Client: The target is a bacterial response regulatory domain-containing protein.

Target sequence: MSRHVLSIGQCVPDQSSISSMLQRHFEVVVSTADYGKDAFELLKSHEFDLILINRKLDADYSDGMLILEQITSDEELQKIPVMLVSNFADWQEKAVAAGAQYGFGKAALNAPETLSRLSEVLG

Starting nanobody sequence: QLQLVESGGGLVQAGGSLRLSCTASGSTYKMGWFRQGPGKEREFVAYIITSSGSTYYADSVKGRFTISRDNAKNTLYLQMNSLKSEDTAVYYCAAAGPGPPAWGVWGKGTRVTVSS

In silico complex, binder last:
Amino acid sequence: MSRHVLSIGQCVPDQSSISSMLQRHFEVVVSTADYGKDAFELLKSHEFDLILINRKLDADYSDGMLILEQITSDEELQKIPVMLVSNFADWQEKAVAAGAQYGFGKAALNAPETLSRLSEVLG
Amino acid sequence: QLQLVESGGGLVQAGGSLRLSCTASGSTYKMGWFRQGPGKEREFVAYIITSSGSTYYADSVKGRFTISRDNAKNTLYLQMNSLKSEDTAVYYCAAAGPGPPAWGVWGKGTRVTVSS
């Protein structure tokens, strides 16, 4: 049974790399959103098993932490695991404090710890 | 409903060790430690996933602190070694209940003071 991932705020090449890594290791379908508004429309109409949020949204450079905080503070949406996509540990620590799972960075897509973290929610 | 009770805080000299405990009154999905130093925002320290035992640490404590859990007692521990003055903070236990992944339950905190 396929898991459903929402990926928010990546440029096309990075999204391609993330989707390929996910599909190589897990049975998943990936939906994408460029902006928070588009993401929340999808969250209203579909069920997801994991939400990935780029720290800085590619399309407008807005702060992905704002979307993350909206999700983790929402009574229903907070039930969906959220991971921040960032190479920087201090951003991952802030996201965890806000309720997310410890995420991963684009430099570490194939790292054993990234796969282990993803297996906690997709496996 | 789910309640968390911390203990083990106190005064300790730099370089020393201290062990914090947190007992949960029910089932949890993940449990963690956070801290808030004087005049600072609350920050992540460590967490553990109840089912897998997987652990995660903030860079500032990696190698010095060890998070662990006694599943039979629903008790979370934080072993803090090589303590530094910047570790001075109120330490909070937090948990997500069996459903939600976000931190929904917090303890009242236990104070740790590291003297030089």
């Amino acid at each position: 049974m396929s898991r459903h991932v929402l990926s928010i705020g990546q440029c096309v090449p990075d999204q391609s790399s993330i989707s390929s890594m996910l599909q190589r290791h897990f049975e998943v379908v990936v939906s994408t959103a460029d902006y928070g508004k588009d993401a929340f429309e999808l969250l209203k109409s579909h069920e997801f098993d994991l939400i990935l949020i780029n720290r800085k949204l590619d399309a407008d450079y807005s702060d992905g932490m704002l979307i993350l905080e909206q999700i983790t503070s929402d009574e229903e949406l907070q039930k969906i695991p959220v991971m921040l996509v960032s190479n920087f540990a201090d951003w991952q620590e802030k996201a965890v404090a806000a309720g997310a799972q410890y995420g991963f960075g684009k430099a570490a897509l194939n790292a054993p710890e990234t796969l282990s973290r993803l297996s906690e929610v997709l496996g | 409903q789910l309640q968390l009770v911390e203990s083990g805080g106190g005064l300790v000299q730099a370089g020393g060790s201290l062990r914090l405990s947190c007992t949960a009154s029910g089932s949890t999905y993940k449990m963690g430690w956070f801290r808030q130093g004087p005049g600072k925002e609350r920050e992540f320290v460590a967490y553990i996933i109840t089912s897998s035992g997987s652990t995660y640490y903030a860079d500032s404590v990696k190698g010095r602190f060890t998070i662990s859990r006694d599943n039979a007692k629903n008790t979370l521990y934080l072993q803090m070694n090589s303590l530094k003055s910047e570790d001075t903070a109120v330490y909070y236990c937090a948990a997500a209940g069996p459903g939600p992944p976000a931190w929904g339950v917090w303890g009242k905190g236990t104070r740790v003071t590291v003297s030089s």

Consultant: All structures and binding effects here are computed, with no experimental measurements behind them.

Client: Numbering each chain sequentially, without an antibody scheme, what does mutating proline 100 to isoleucine in the nanobody's CDR3 loop do?

Consultant: The variant ranks far lower than the start, which remains the working design. Pro100 only grazes the target's Gln78 and Lys79, yet with isoleucine the nanobody cannot be placed reliably. Such light contact does not explain the loss, though proline's rigid ring may help shape the loop.

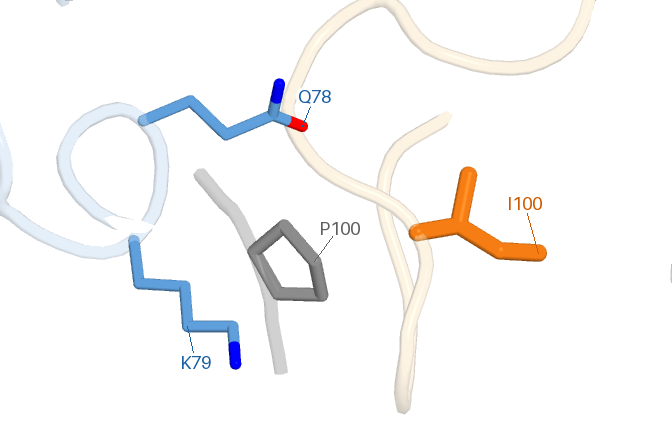
Proline 100 (gray) to isoleucine (orange), overlaid on the earlier pose beside target Gln78 and Lys79 (blue). In every panel, a dashed line is a polar contact in that particular model; the text goes by what most predictions agree on, which may be fewer bonds.

Client: What about lysine 30 to arginine, in CDR1?

Consultant: It is predicted to improve binding, and becomes the working design. Lys30 hydrogen bonds to the backbone of target Ala100, while Arg30 reaches the backbone of both Gly99 and Ala100. Arginine's broad guanidinium group probably suits this target loop because it can donate to neighboring carbonyls at once. The gain comes although binder Tyr47 loses a hydrogen bond to target Gln101, and packing against target Gln78 passes from the binder's Pro101 and Ala102 to its Pro100.

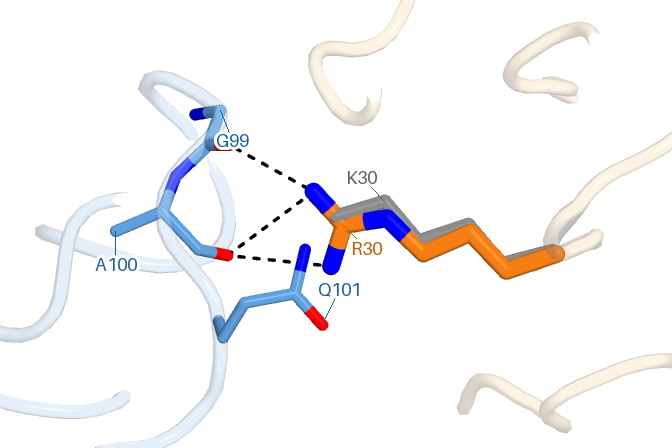
Lysine 30 to arginine, with target Gly99, Ala100 and Gln101.

Client: With Arg30 in place, how does proline 100 to tyrosine fare?

Consultant: It comes out far behind in the prediction. Pro100 rests against the target's Gln78 and Lys79, whereas the tyrosine finds no lasting partner. Binder Pro101 picks up target Gln78 but leaves Pro81, and binder Tyr29 loses its hydrogen bond to target Gln101. The loop as it stands seems unable to present the larger ring to the surface.

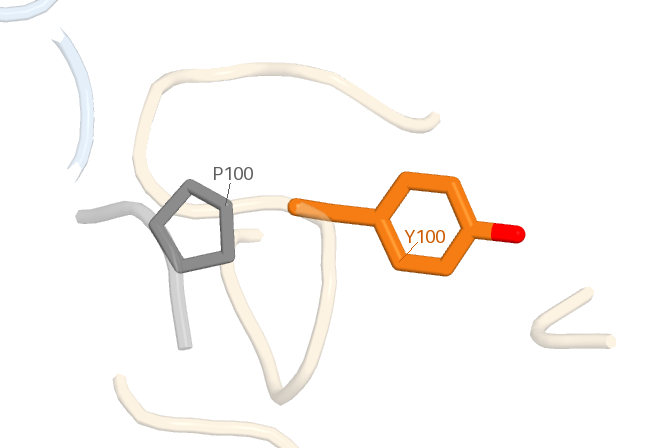
Proline 100 to tyrosine, with the old binder overlaid on the new pose and no target residue within drawing range.

Client: And alanine 102 to tyrosine, further along CDR3?

Consultant: Predicted binding is greatly reduced. Ala102 lightly brushes the target's Thr72, Gln78 and Gly99. The tyrosine packs against Gln78, but binder Pro100 stops doing so. A bulky ring here may disturb the fit of its neighbors, so a new contact need not be a net gain.

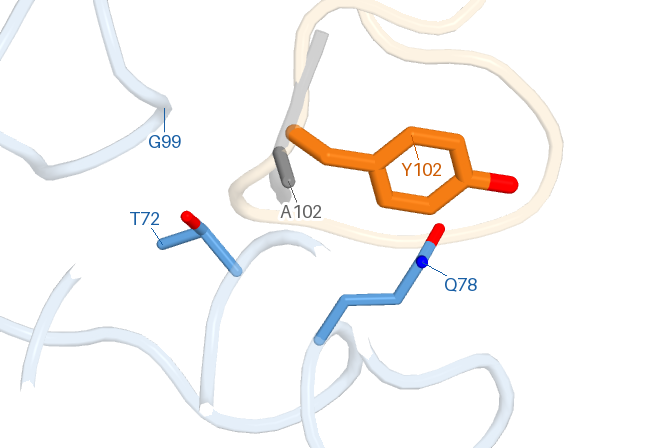
Alanine 102 to tyrosine, near target Thr72, Gln78 and Gly99.

Client: What happens with tyrosine 47 to lysine, at the edge of CDR2?

Consultant: That gives a much poorer predicted binder. Tyr47 lies against the target's Val96 and Tyr102 and hydrogen bonds to the latter's backbone. With lysine, no dependable binding arrangement emerges. A flexible, charged chain is probably a poor substitute for a ring covering this hydrophobic patch.

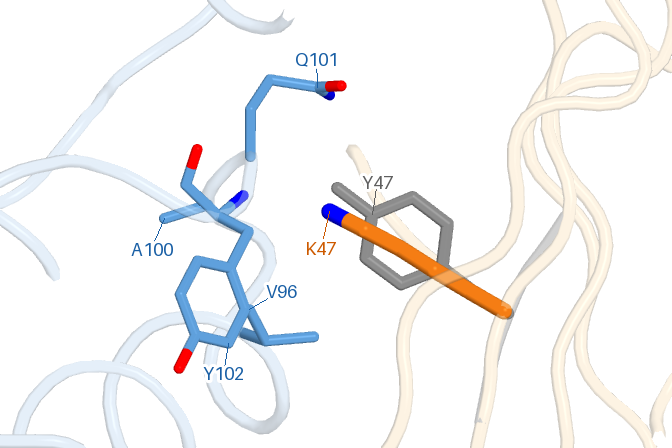
Tyrosine 47 to lysine, overlaid on the earlier pose with target Val96, Ala100, Gln101 and Tyr102.

Client: Back in CDR3, what about proline 100 to leucine?

Consultant: It ranks far below the working design. Proline's packing against target Gln78 and Lys79 dwindles to a faint touch on Gln78, and the nanobody shifts position. Binder Tyr29 loses its bond to target Gln101, while the binder's Tyr47 and Pro101 stop packing against the target's Tyr102 and Lys79, respectively. A change in this loop appears to spread across the interface.

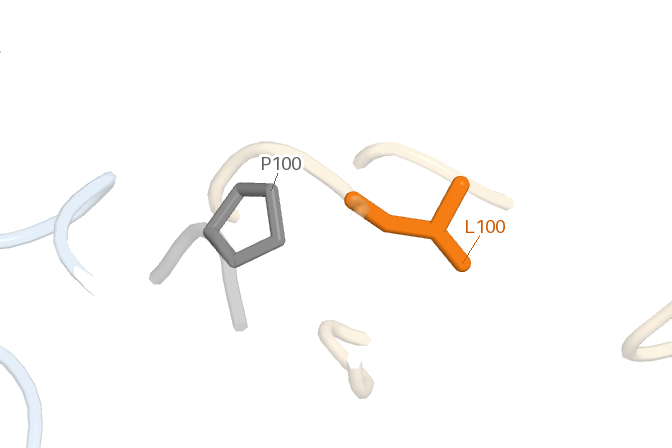
Proline 100 to leucine, with the old binder overlaid on the new pose and no target residue near enough to draw.

Client: How does arginine 30 to threonine compare?

Consultant: The mutation is predicted to impair binding severely. Arg30 bonds to the backbone of target Gly99 and Ala100, while the threonine variant has no trustworthy placement. Threonine can form hydrogen bonds too, but is probably too short to span the gap.

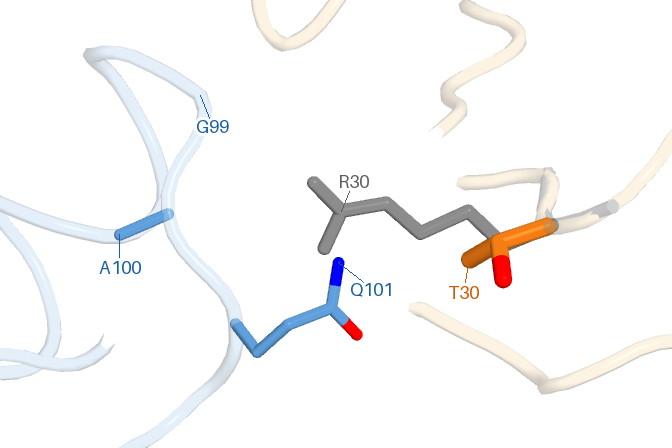
Arginine 30 to threonine, set on the earlier pose beside target Gly99, Ala100 and Gln101.

Client: And next door in CDR1, tyrosine 29 to proline?

Consultant: This variant falls far behind in the prediction. Tyr29 hydrogen bonds to target Gln101, and with proline the geometry of the complex is uncertain. Proline has no side-chain group for that bond and also restricts the backbone beside binder Arg30. Either could contribute.

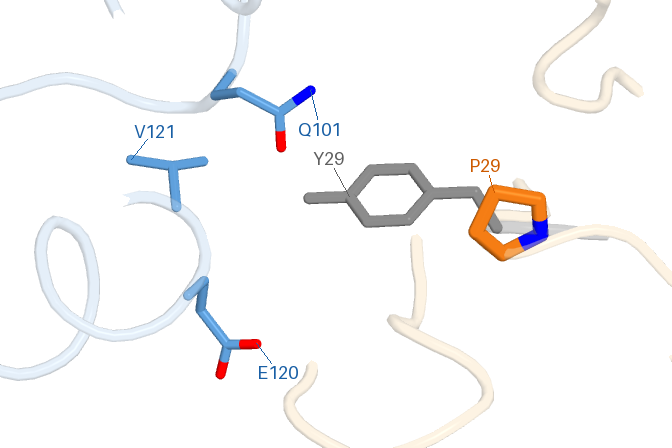
Tyrosine 29 to proline, overlaid on the earlier pose with target Gln101, Glu120 and Val121.

Client: What does arginine 30 to serine do?

Consultant: Predicted binding drops sharply. Where arginine holds the backbone of target Gly99 and Ala100, serine leaves the nanobody without a settled position. Serine lacks threonine's branching, so the shared problem is more likely lost reach or charge than crowding.

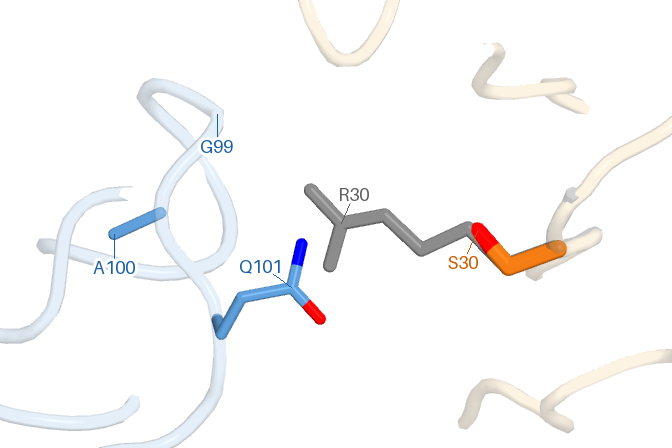
Arginine 30 to serine, placed on the earlier pose near target Gly99, Ala100 and Gln101.

Client: In CDR2, what about serine 54 to tyrosine?

Consultant: It is a far poorer predicted binder. Ser54 hydrogen bonds to Glu120 on a target helix, and the tyrosine variant yields no convincing complex. Both side chains carry a hydroxyl, but tyrosine holds it much farther from the backbone, probably overshooting the carboxylate or crowding the helix.

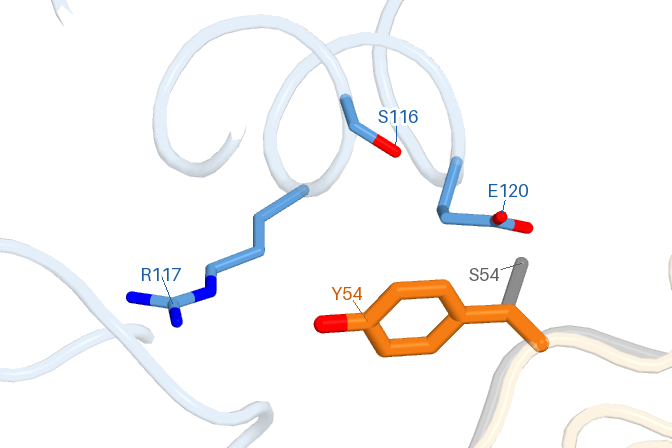
Serine 54 to tyrosine, overlaid on the earlier pose with target Ser116, Arg117 and Glu120.

Client: How about alanine 102 to glycine?

Consultant: It ranks much lower. Glycine skims the same target residues as alanine, Thr72, Gln78 and Gly99, so local contacts do not explain the result. Elsewhere, the binder's Tyr29, Pro100 and Pro101 lose their contacts with the target's Gln101, Gln78 and Pro81, respectively. Binder Ile49 gains packing on target Glu120, and Pro101 on Gln78, without making up the difference. Glycine's flexibility may loosen CDR3.

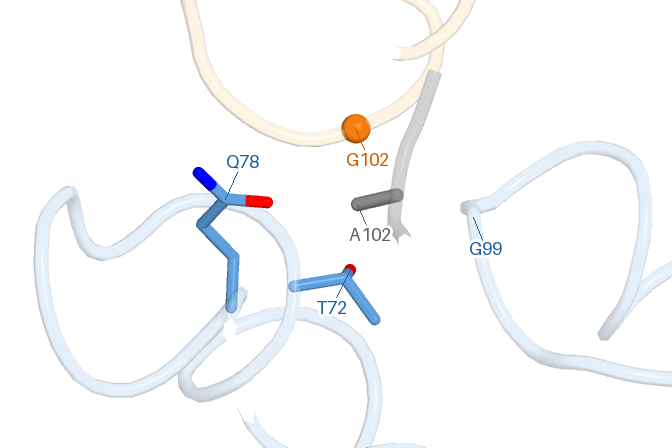
Alanine 102 to glycine, with target Thr72, Gln78 and Gly99.

Client: What is the outcome for tyrosine 47 to glutamine?

Consultant: Binding is predicted to be much weaker. Glutamine just reaches target Val96 and keeps neither the packing nor the backbone bond with target Tyr102. Binder Tyr56 gains a hydrogen bond to target Glu120, while binder Pro100 comes off Gln78. Taken with the lysine variant, this suggests that a polar chain cannot replace the ring's broad surface.

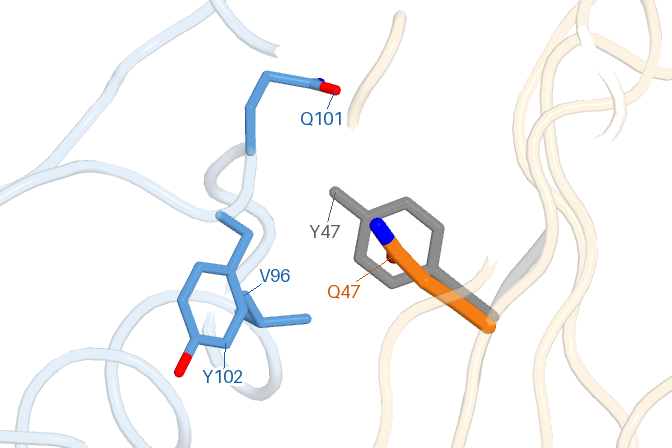
Tyrosine 47 to glutamine, beside target Val96, Gln101 and Tyr102.

Client: And tyrosine 29 to asparagine?

Consultant: The prediction puts it far behind the working design. Tyrosine's bond to target Gln101 gives way to a complex too uncertain to read. An amide could pair with glutamine in principle, but asparagine may not extend far enough.

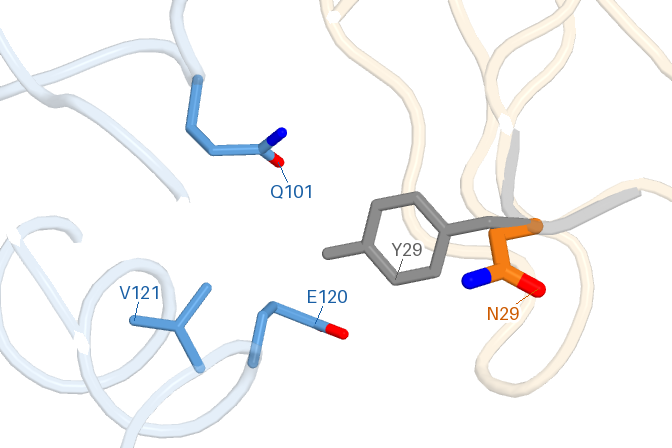
Tyrosine 29 to asparagine, set on the earlier pose near target Gln101, Glu120 and Val121.

Client: What about tyrosine 29 to serine?

Consultant: It also ranks far lower. Serine keeps a hydroxyl, but there is no reliable pose in which to look for tyrosine's bond to target Gln101. Since proline, asparagine and serine all fare badly, the length and aromatic body of Tyr29 probably matter.

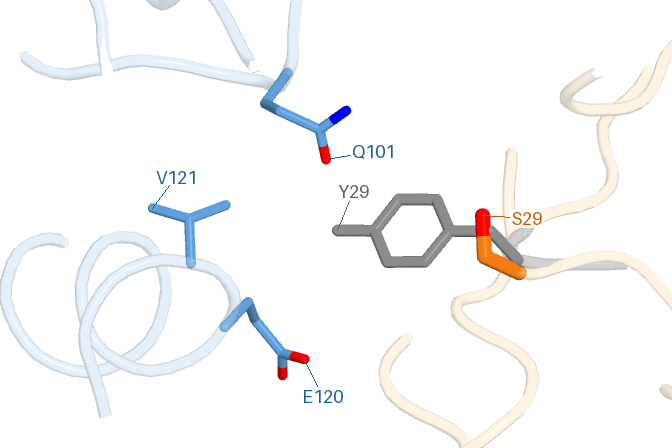
Tyrosine 29 to serine, overlaid on the earlier pose with target Gln101, Glu120 and Val121.

Client: How does tryptophan 103 to asparagine, in CDR3, turn out?

Consultant: It is predicted to impair binding heavily. Trp103 hydrogen bonds to the backbone of Val96 in a target helix, and with asparagine the nanobody's placement is doubtful. The large, rigid indole likely positions its donor and fills space in a way a small amide cannot.

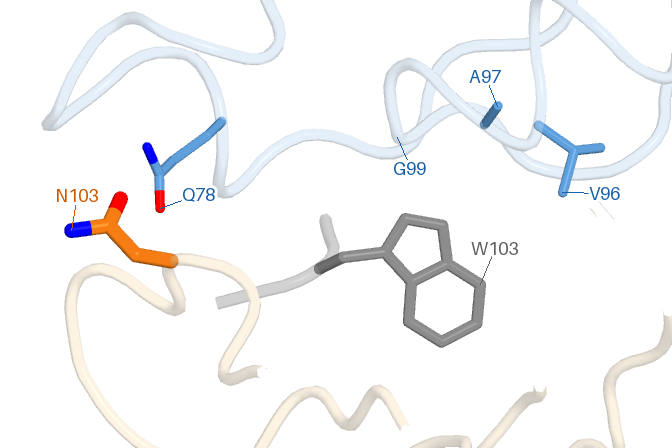
Tryptophan 103 to asparagine, placed on the earlier pose with target Gln78, Val96, Ala97 and Gly99.

Client: And arginine 30 to asparagine?

Consultant: Predicted binding is strongly reduced. Arginine's bonds to the backbone of target Gly99 and Ala100 have no clear replacement, as the variant lacks a well-defined pose. Like threonine and serine, asparagine is short and neutral, which points to a need for a long, positively charged donor.

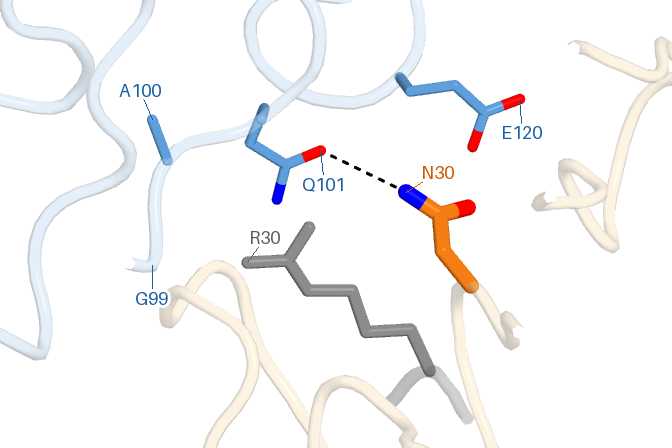
Arginine 30 to asparagine, with target Gly99, Ala100, Gln101 and Glu120.

Client: What does proline 101 to tyrosine do in CDR3?

Consultant: This variant ranks higher, so the working design now carries Arg30 and Tyr101. Pro101 packs against the target's Lys79 and Pro81, and tyrosine keeps both while adding Ile80 and Gln101. Binder Ile49 also meets target Glu120, though binder Pro100 loses its packing on Gln78. The larger ring plausibly helps by spanning neighboring target loops.

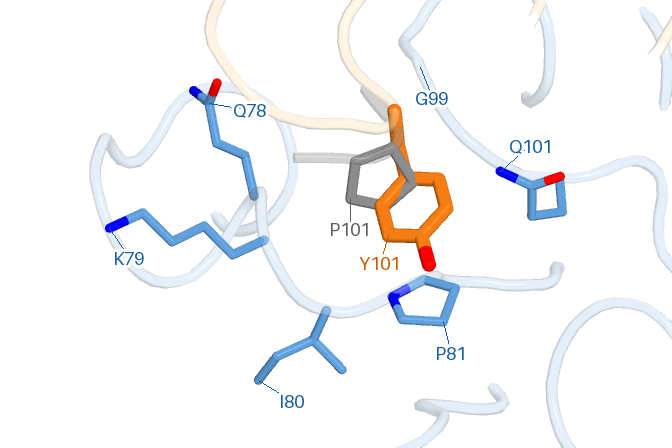
Proline 101 to tyrosine, among target Gln78, Lys79, Ile80, Pro81, Gly99 and Gln101.

Client: On that background, what about proline 100 to tyrosine?

Consultant: It comes out ahead in the prediction and joins the working design. Pro100 by now only grazes target Lys79, whereas Tyr100 packs against both Gln78 and Lys79. Binder Tyr101 gains a backbone-to-backbone hydrogen bond with Gln78 and cedes its packing on target Gln101 to binder Tyr29, while binder Ala102 settles against target Thr72.

The same mutation ranks far lower when its neighbor is Pro101, so its effect depends on position 101. Replacing that proline supplies a backbone NH able to donate a hydrogen bond, and may free the loop to turn Tyr100 toward the target.

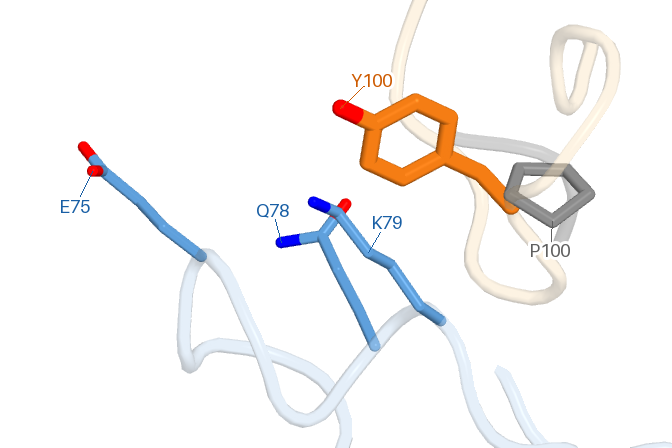
Proline 100 to tyrosine, beside target Glu75, Gln78 and Lys79.

Client: And tyrosine 101 to phenylalanine?

Consultant: Predicted binding is essentially unchanged, and the working design keeps Tyr101. Phenylalanine makes the same backbone bond with target Gln78 and the same packing against Lys79, Ile80 and Pro81, although binder Ala102 no longer packs against Gln78. The ring and backbone appear to do the work, with little help from the hydroxyl.

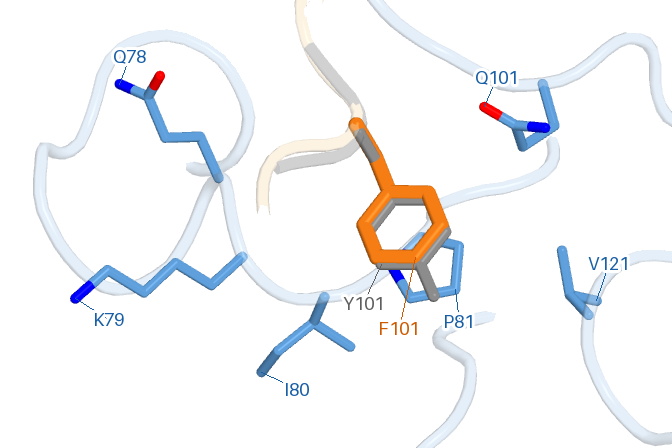
Tyrosine 101 to phenylalanine, with target Gln78, Lys79, Ile80, Pro81, Gln101 and Val121.

Client: Which design is best overall?

Consultant: The one combining lysine 30 to arginine, proline 101 to tyrosine and proline 100 to tyrosine. It ranks far above the start, and its interface is predicted with confidence.

Final sequence: QLQLVESGGGLVQAGGSLRLSCTASGSTYRMGWFRQGPGKEREFVAYIITSSGSTYYADSVKGRFTISRDNAKNTLYLQMNSLKSEDTAVYYCAAAGPGYYAWGVWGKGTRVTVSS

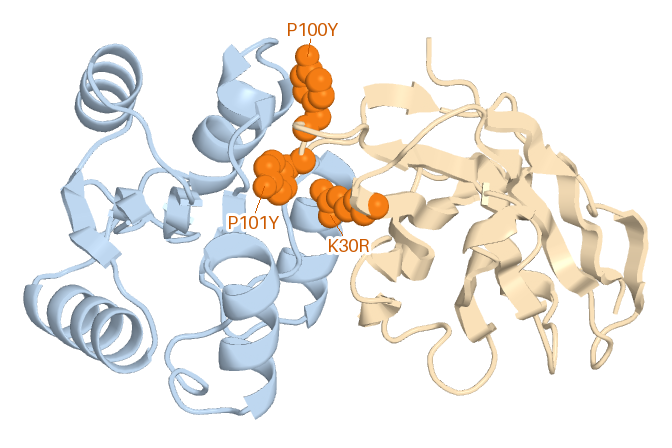
The whole final complex, with the target pale blue, the binder pale orange and the side chains that differ from the start as orange spheres.

Client: So what does this target want from a binder?

Consultant: The predictions favor side chains long enough to hydrogen bond with the target from Val96 to Tyr102, largely through its backbone. On the binder, that means arginine at 30 for target Gly99 and Ala100, tyrosine at 29 for target Gln101, tryptophan at 103 for target Val96, and tyrosine at 47 to cover target Val96 and Tyr102.

Around that center, the small hydroxyl side chains of binder Ser52 and Ser54 meet target Glu120. The binder's Phe34, Phe44 and Tyr56 add packing against the target's Ala97, Glu93, Val96, Tyr102 and Arg117, although no variant tests those rings or Ser52.

In CDR3, the predictions favor tyrosine or phenylalanine at 101 against target Lys79 through Pro81, tyrosine at 100 once Tyr101 is present, and alanine at 102. They disfavor short side chains at binder positions 29, 30 and 103, flexible polar ones at 47, a bulky ring at 54 or 102, glycine at 102, and replacing Pro100 while Pro101 remains.